Biochemist: The target is the immunity protein Imm1 from Bradyrhizobium, or possibly one domain of it: MRAQFFDRQDATNPLNETVVDGSPALRRIINDTRQRQPFLSELVGTNDRKLLLGLGSGDGCVQFSSTDGAPPYLMAVGTIEHEGGGTQEFLMGDTSTPMPRRYCLPMEKVAEIAVAFLETGERSSSVEWEEI

The starting binder is a nanobody of 121 residues: QVQLQESGGGLVQPGGSLRLSCAASGRTFGILRMSWFRQAPGKEREFVAVALVKIPMTFYADSVQGRFTVSRDDAKNTVYLQMNSLKPEDTAVYYCAIKRREDPGSSYAYWGQGTQVTVSA

Computed backbone of the complex, before any changes:
């Protein structure tokens, strides 16, 4: 499946509307953005589904939802969730989103989940998902 | 048994602003999402905006992105919709809705009665 990338922190990003059709295109975007403060972006599929992706430096995150913005919203759950919480901040526009660490993932896992979405149009079965 | 009460609707000129409020009362523990929908005469109800509770994120329909802002007061179980740069096509009855974790399915279980917003010269 082919998807389009949108930077939800910076609407002027020249990567916006870039077609992502597989792992090479996806990894290029991840690499091109890895030095930024963590920020939220989207991969908009052709199947009325999208992923919200936390990219940039540090850990990432993944949310699965409909392109029309209606519920449900499903977050990928990280592998370690105890330790009293804490958050990682992700920018969306000029707003900071404090993401609970239970939803923070290594960037390699974010890439794997996004590739699975490009292949199947669905949530990866390699992680647990929680409705938020 | 959750009650939702919208307020803040009214008549406003194009380009004007309104702020809607929706207070939830009753069995309000475990709220996951608080949302705004609207329905114009002769049209189907459409999504406007949502505020997520567990993660403080908001989402908007394309038609209102950049003009409307949804926010919440956690302590009061109240969601707000700030509507700026209003257009005649924003005329509708605005409904708030909530989903609790314990409610079955992903659909909104509780809806308010609605508040009328009219944008005309």
């Amino acid at each position: 499946m082919r998807a389009q990338f949108f930077d939800r922190q910076d609407a002027t990003n020249p990567l916006n509307e870039t077609v992502v059709d597989g792992s090479p295109a996806l990894r290029r975007i991840i690499n091109d953005t890895r030095q930024r403060q963590p920020f939220l972006s989207e991969l908009v599929g052709t199947n009325d589904r999208k992923l919200l992706l936390g990219l940039g430096s540090g850990d990432g995150c993944v949310q699965f939802s409909s392109t029309d913005g209606a519920p449900p919203y499903l977050m990928a759950v990280g592998t370690i969730e105890h330790e009293g919480g804490g958050t990682q901040e992700f920018l969306m526009g000029d707003t900071s989103t404090p993401m609970p660490r239970r939803y923070c993932l290594p960037m390699e896992k974010v890439a794997e989940i996004a590739v699975a979405f490009l292949e199947t149009g669905e949530r990866s079965s390699s992680v647990e998902w929680e409705e938020i | 048994q959750v009650q939702l009460q919208e307020s803040g609707g009214g008549l406003v000129q194009p380009g004007g602003s309104l702020r809607l409020s929706c207070a939830a009362s009753g069995r309000t523990f475990g709220i996951l999402r608080m949302s705004w929908f609207r329905q114009a005469p002769g049209k189907e109800r459409e999504f406007v905006a949502v505020a997520l509770v567990k993660i403080p994120m908001t989402f908007y329909a394309d038609s209102v992105q950049g003009r409307f802002t949804v926010s919440r007061d956690d302590a009061k179980n109240t969601v707000y919709l700030q509507m700026n740069s209003l257009k005649p096509e924003d005329t509708a009855v605005y409904y708030c809705a909530i989903k609790r974790r314990e409610d079955p399915g992903s659909s909104y279980a509780y809806w308010g009665q609605g508040t009328q917003v009219t944008v005309s010269a």

Which site are we looking at?

Structural biologist: A surface of strands and loops, including target residues Asp68 to Tyr73, Thr97 to Pro100, Glu131 and Ile132. Numbering runs sequentially along each chain, without an antibody scheme. All structures and binding effects here are computed, so treat them as plausible guesses rather than measurements.

Biochemist: Is there any binding penalty from editing the nanobody with I55S and S106H together?

Structural biologist: Yes, a predicted penalty. These positions lie in the binding loops CDR2 and CDR3. Neither this candidate nor the start can be placed reliably on the target, so contacts offer no explanation. The start remains the current lead.

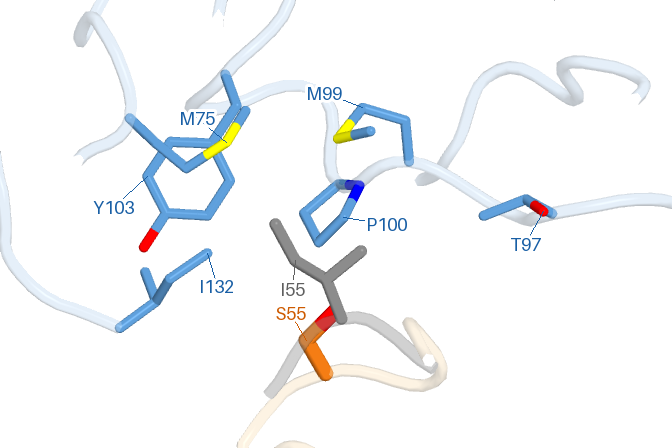
Binder edit I55S, old side chain gray and new orange, with target residues including Met99, Pro100 and Tyr103 in blue. Each close-up shows one of several predicted models, with close polar atoms joined by dashes; the text counts only contacts that most of the models share.

Biochemist: Does L52F, in CDR2, strengthen or weaken the complex?

Structural biologist: It greatly strengthens the predicted complex. The binder now has a defined pose, with its Phe52 against target Tyr73 and Ile132. An aromatic ring may fill this hydrophobic patch better than leucine does. This becomes the current lead.

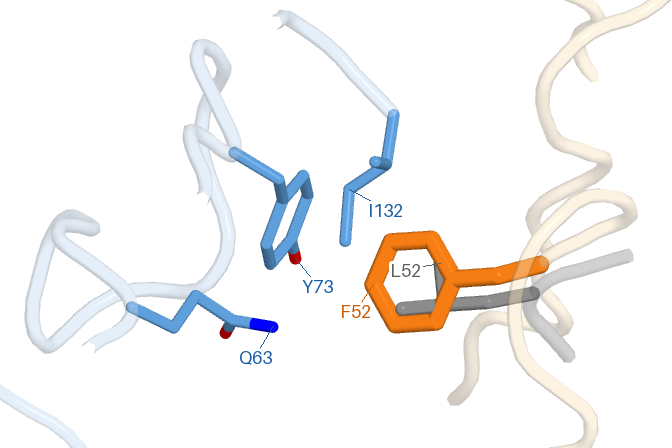
L52F with target Gln63, Tyr73 and Ile132.

Biochemist: Would L32A, in CDR1, count as affinity maturation?

Structural biologist: No, predicted affinity erodes sharply. Binder Leu32 rests against target Glu131 and Ile132, whereas alanine, probably too short, keeps no stable contact. The salt bridge from binder Lys54 to target Glu130 also disappears.

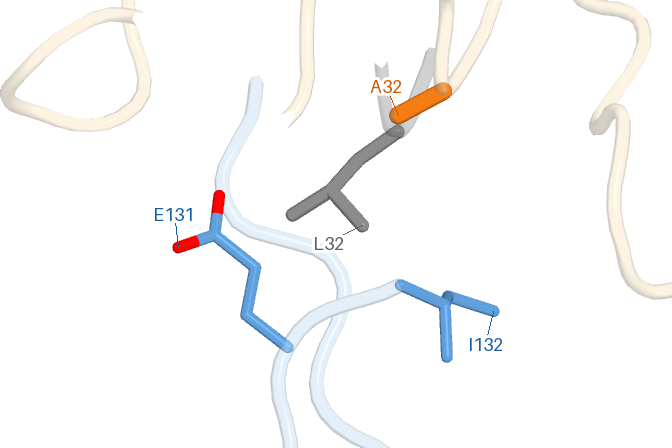
L32A with target Glu131 and Ile132.

Biochemist: Does S106K reduce the binder's affinity?

Structural biologist: Yes, modelled affinity falls steeply. Both side chains touch target Pro72, but lysine lacks serine's hydrogen bond to target Glu131, and binder Val50 loses contact with target Tyr73. A nearby acid is no guarantee that an added lysine finds a salt bridge.

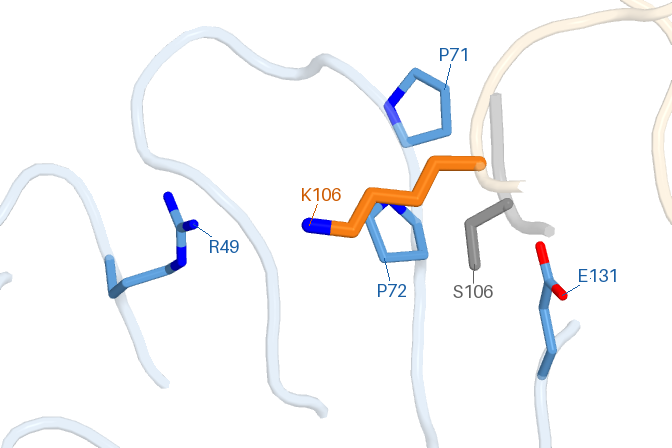
S106K with target Arg49, Pro71, Pro72 and Glu131.

Biochemist: What do you expect F52Y to do to target engagement?

Structural biologist: Much weaker engagement is predicted. Binder Phe52 lies against target Tyr73 and Ile132, but with tyrosine no reliable pose emerges. The only addition is a hydroxyl, which may be too bulky or too polar for that spot.

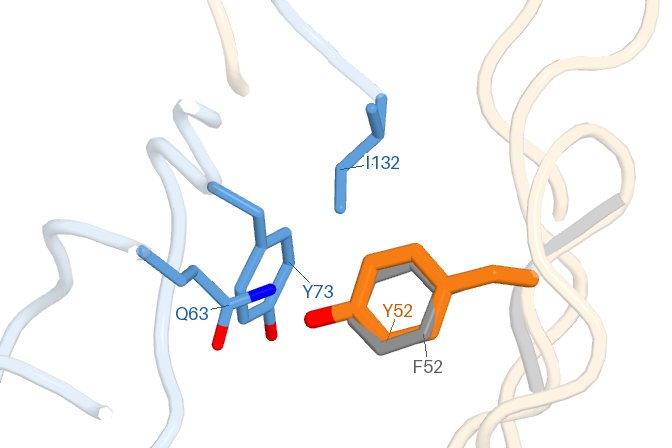
F52Y with target Gln63, Tyr73 and Ile132.

Biochemist: Does S106N carry a binding penalty?

Structural biologist: Yes, a large computed one. Asparagine touches target Pro71 as well as Pro72, and binder Lys99 gains a salt bridge to target Glu131, yet serine's hydrogen bond to that glutamate is gone. Both replacements lose this bond, suggesting that it matters in the current lead.

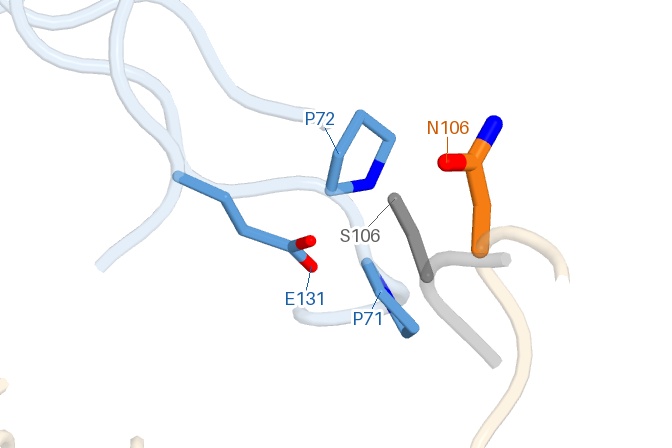
S106N with target Pro71, Pro72 and Glu131.

Biochemist: Is the complex stronger or weaker with F52R?

Structural biologist: Far weaker, by prediction. The ring that meets target Tyr73 and Ile132 is removed, and the binder's placement becomes uncertain. Taken with leucine and tyrosine, arginine suggests that this position needs a side chain both aromatic and nonpolar.

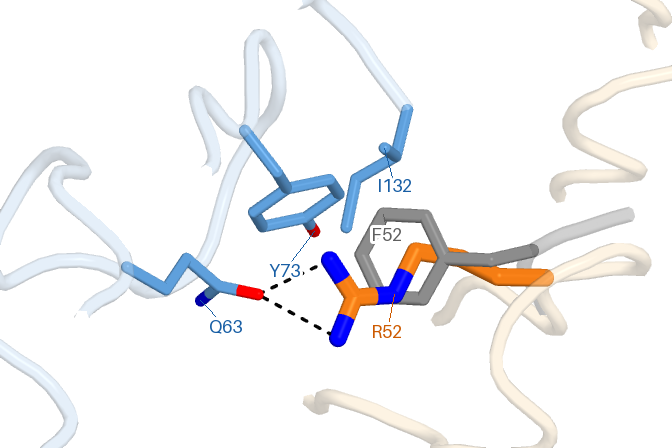
F52R with target Gln63, Tyr73 and Ile132.

Biochemist: Is L32R an affinity-maturing edit?

Structural biologist: No, expected affinity drops heavily. Arginine might look suited to target Glu130 and Glu131, but this candidate has no dependable pose. As with alanine, losing leucine's nonpolar fit against target Glu131 and Ile132 is a plausible cause.

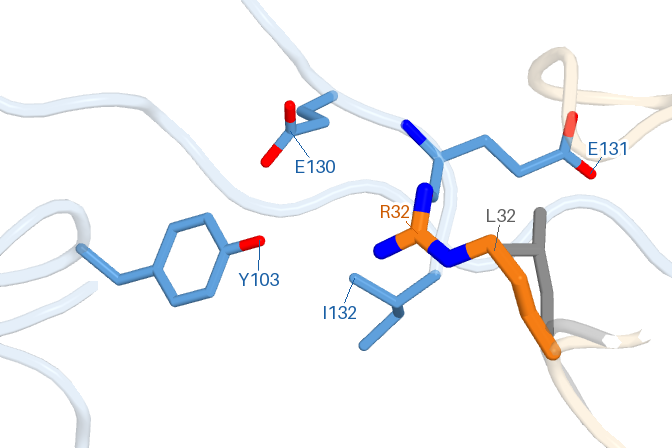
L32R laid onto the earlier design's pose, with target Tyr103, Glu130, Glu131 and Ile132.

Biochemist: Do R33Y in CDR1 and S107N in CDR3 together reduce affinity?

Structural biologist: No, predicted affinity rises, and both join L52F in the current lead. Binder Arg33 touches target Tyr73, pairs with Glu131 and hydrogen-bonds to the Ile132 backbone. Tyrosine lies against all three plus target Pro71, and hydrogen-bonds to Glu131.

Meanwhile, binder Lys99 gains contact with target Pro71 and a salt bridge to Glu131, while binder Ser106 gives up its hold on target Pro72 and Glu131. Binder position 107 only grazes target Pro71 either way, so the tyrosine seems the likelier contributor, though neither edit is isolated.

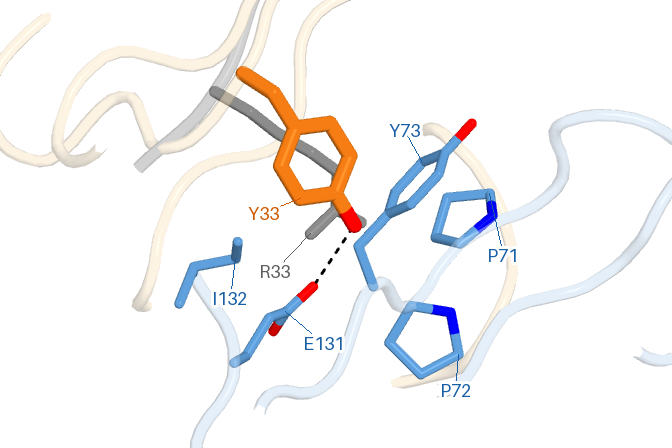
R33Y with target Pro71, Tyr73, Glu131 and Ile132.

Biochemist: How should K99N, in CDR3, affect engagement?

Structural biologist: It is predicted to weaken it greatly. Short, neutral asparagine loses lysine's salt bridge to target Glu131 and hardly reaches Pro71. Binder Phe59 also parts from target Tyr73. Both reach and charge probably matter here.

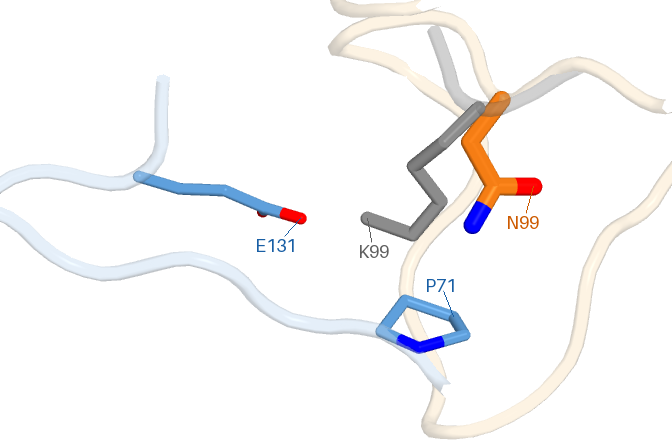
K99N with target Pro71 and Glu131.

Biochemist: Any cost to binding from M57R, in CDR2?

Structural biologist: Yes, a heavy predicted cost. Binder Met57 sits against target Thr97, and with arginine there is no trustworthy pose to inspect. A charge may be hard to accommodate in these largely nonpolar surroundings.

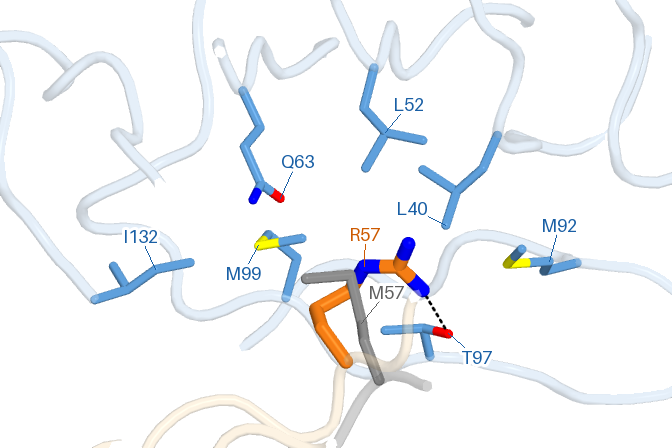
M57R with target Leu40, Leu52, Met92, Thr97 and Met99.

Biochemist: Does T58Q, next door, tighten or loosen the complex?

Structural biologist: Neither, in the prediction. Threonine and glutamine both merely brush target Met92, so little seems to depend on this side chain. The current lead keeps threonine.

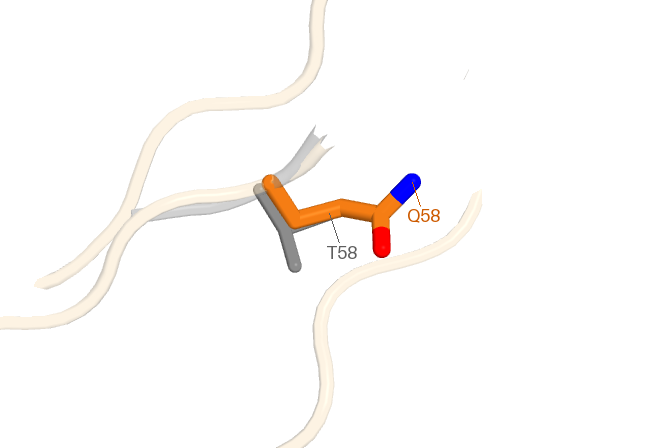
T58Q, with no target residue close enough to be drawn.

Biochemist: Would Y33L with I55L mature affinity?

Structural biologist: No, computed affinity is far lower. Binder Leu33 keeps target Pro71 and Tyr73 but loses Ile132 and Glu131, hydrogen bond included. Binder Leu55 keeps isoleucine's contacts with target Pro100, Tyr103 and Ile132 but loses Met99. Binder Val50 also leaves target Tyr73. Either edit could be responsible.

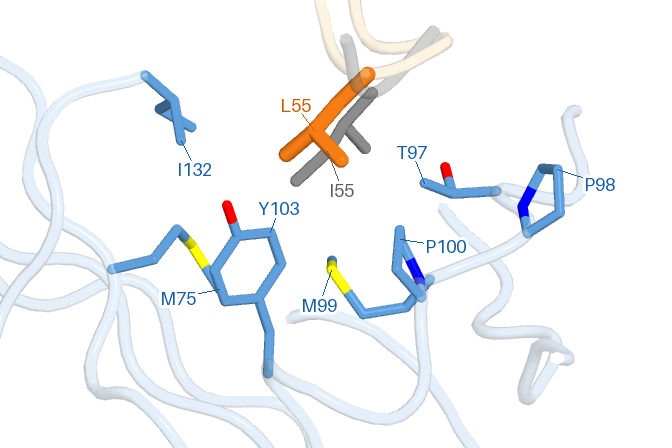
I55L with target Met99, Pro100, Tyr103 and Ile132.

Biochemist: Do K54L in CDR2 and Y108I in CDR3 lower affinity?

Structural biologist: Yes, modelled affinity decreases. Binder Lys54 hydrogen-bonds to target Tyr103 and forms a salt bridge with Glu130, and leucine can do neither. Binder position 108 still meets target Pro71. Elsewhere, despite some new contacts, binder Tyr33 loses target Glu131 and binder Phe59 loses target Leu52. The lost polar bonds may explain the decline, but the edits cannot be separated.

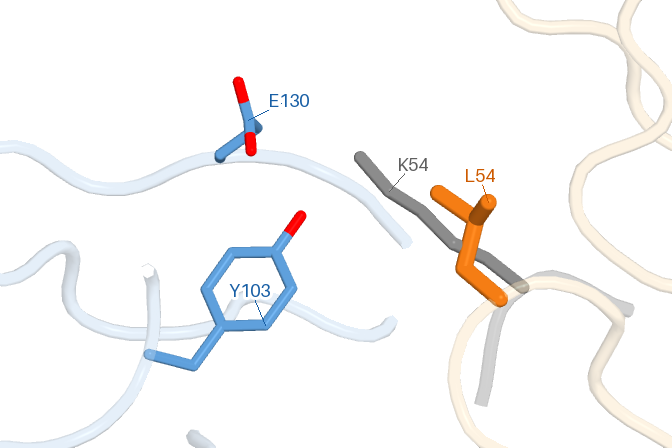
K54L with target Tyr103 and Glu130.

Biochemist: What follows for engagement from N107S with Y108N?

Structural biologist: Predicted engagement is much weaker. Binder position 107 stays marginal, while Asn108 only skims target Pro71, which the tyrosine lies against. Binder Ser106 regains target Pro72, but packing is lost between binder Tyr33 and target Glu131, and between binder Lys99 and target Pro71. Proline's nonpolar ring may need a larger, more hydrophobic partner than asparagine.

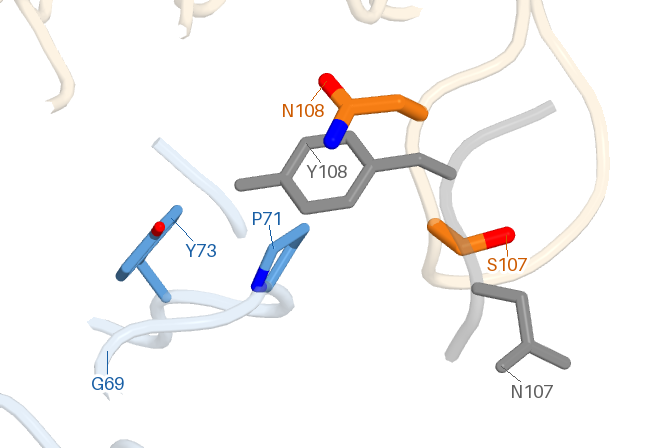
Y108N and N107S with target Gly69, Pro71 and Tyr73.

Biochemist: Any binding penalty from K99R?

Structural biologist: None; it brings a predicted gain and joins the current lead. Arginine keeps lysine's contact with target Pro71 and salt bridge to Glu131, and also presses against that glutamate. Binder Tyr33 gains a hydrogen bond to the backbone of target Tyr73. The broad guanidinium group plausibly adds surface while preserving the charge and reach that asparagine lacks.

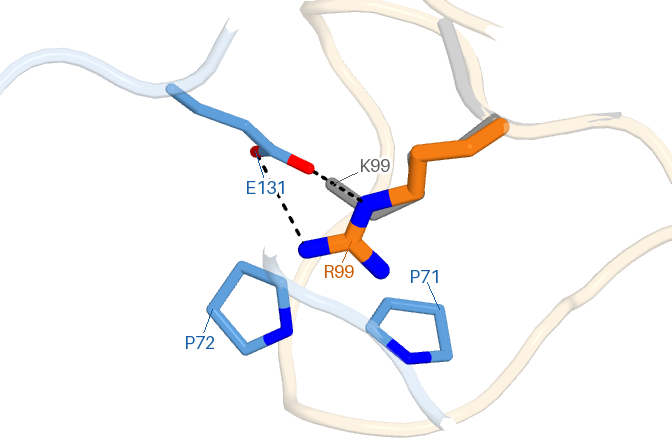
K99R with target Pro71, Pro72 and Glu131.

Biochemist: Do I55Y and S106Y strengthen or weaken the complex?

Structural biologist: They weaken the modelled complex. Binder Tyr55 gains a hydrogen bond to target Tyr103 but loses Met99, which binder Met57 picks up. Binder Tyr106 settles against target Pro71 and Pro72, which serine only grazes. However, binder Tyr33 loses its bond to the target Tyr73 backbone, binder Phe59 leaves that same residue, and binder Arg99 fits less closely against target Glu131. The added bulk may displace better contacts.

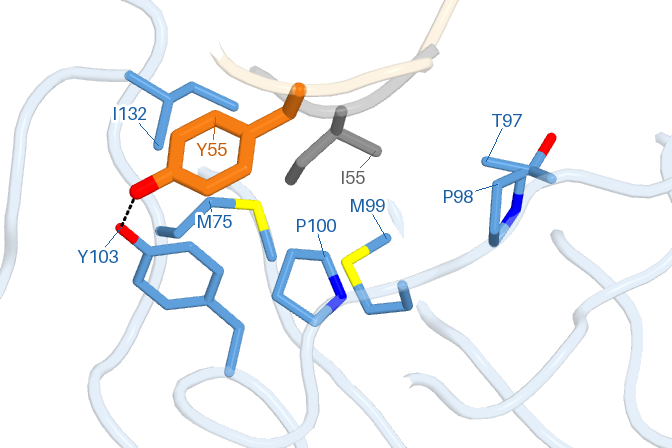
I55Y with target Met99, Pro100, Tyr103 and Ile132.

Biochemist: Would you call N107A affinity-maturing?

Structural biologist: No, predicted affinity stays about level. Alanine, like asparagine, scarcely reaches target Pro71, which fits a peripheral position. The current lead keeps asparagine.

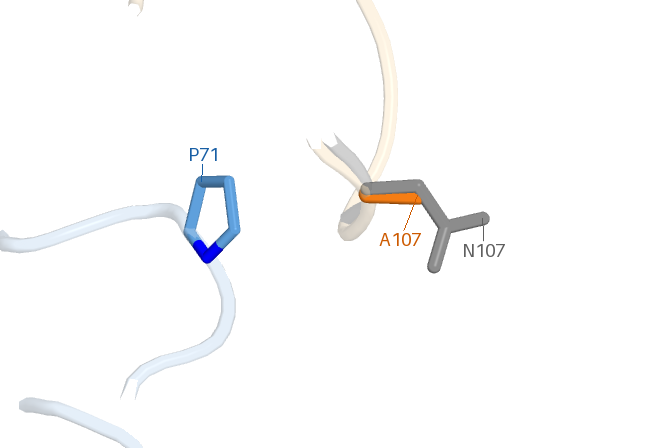
N107A with target Pro71.

Biochemist: Which design comes out best overall?

Structural biologist: The one carrying R33Y, L52F, K99R and S107N. It has a confidently modelled interface and is predicted to bind far better than the start: QVQLQESGGGLVQPGGSLRLSCAASGRTFGILYMSWFRQAPGKEREFVAVAFVKIPMTFYADSVQGRFTVSRDDAKNTVYLQMNSLKPEDTAVYYCAIRRREDPGSNYAYWGQGTQVTVSA

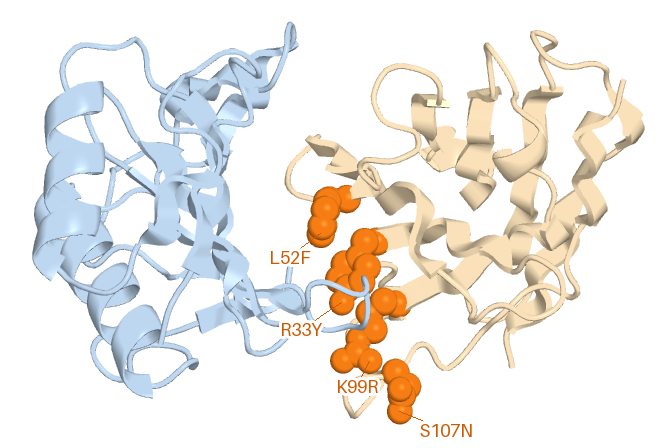
The whole final complex, target pale blue and binder pale orange, with side chains that differ from the start as orange spheres.

Biochemist: So what does this target want from a binder?

Structural biologist: The predictions favor nonpolar cover for target Tyr73 and Ile132, alongside polar partners for target Glu131. On the binder, that means phenylalanine at 52, leucine at 32, tyrosine at 33 offering both ring and hydroxyl, and a long positive side chain at 99, preferably arginine.

Around that core they favor hydrophobic contacts. Binder Ile55 meets target Met99, Pro100, Tyr103 and Ile132; binder Met57 meets target Thr97; and binder Tyr108 meets target Pro71. The evidence for positions 55 and 108 comes only from paired edits. Binder Phe47, Val50, Pro56 and Phe59 also line the interface, but their preferences are untested.

Binder positions 58 and 107 appear tolerant. The predictions argue against arginine at 32, 52 or 57, an added hydroxyl at 52, small side chains at 32 or 99, and anything larger than serine at 106, even when it makes new contacts.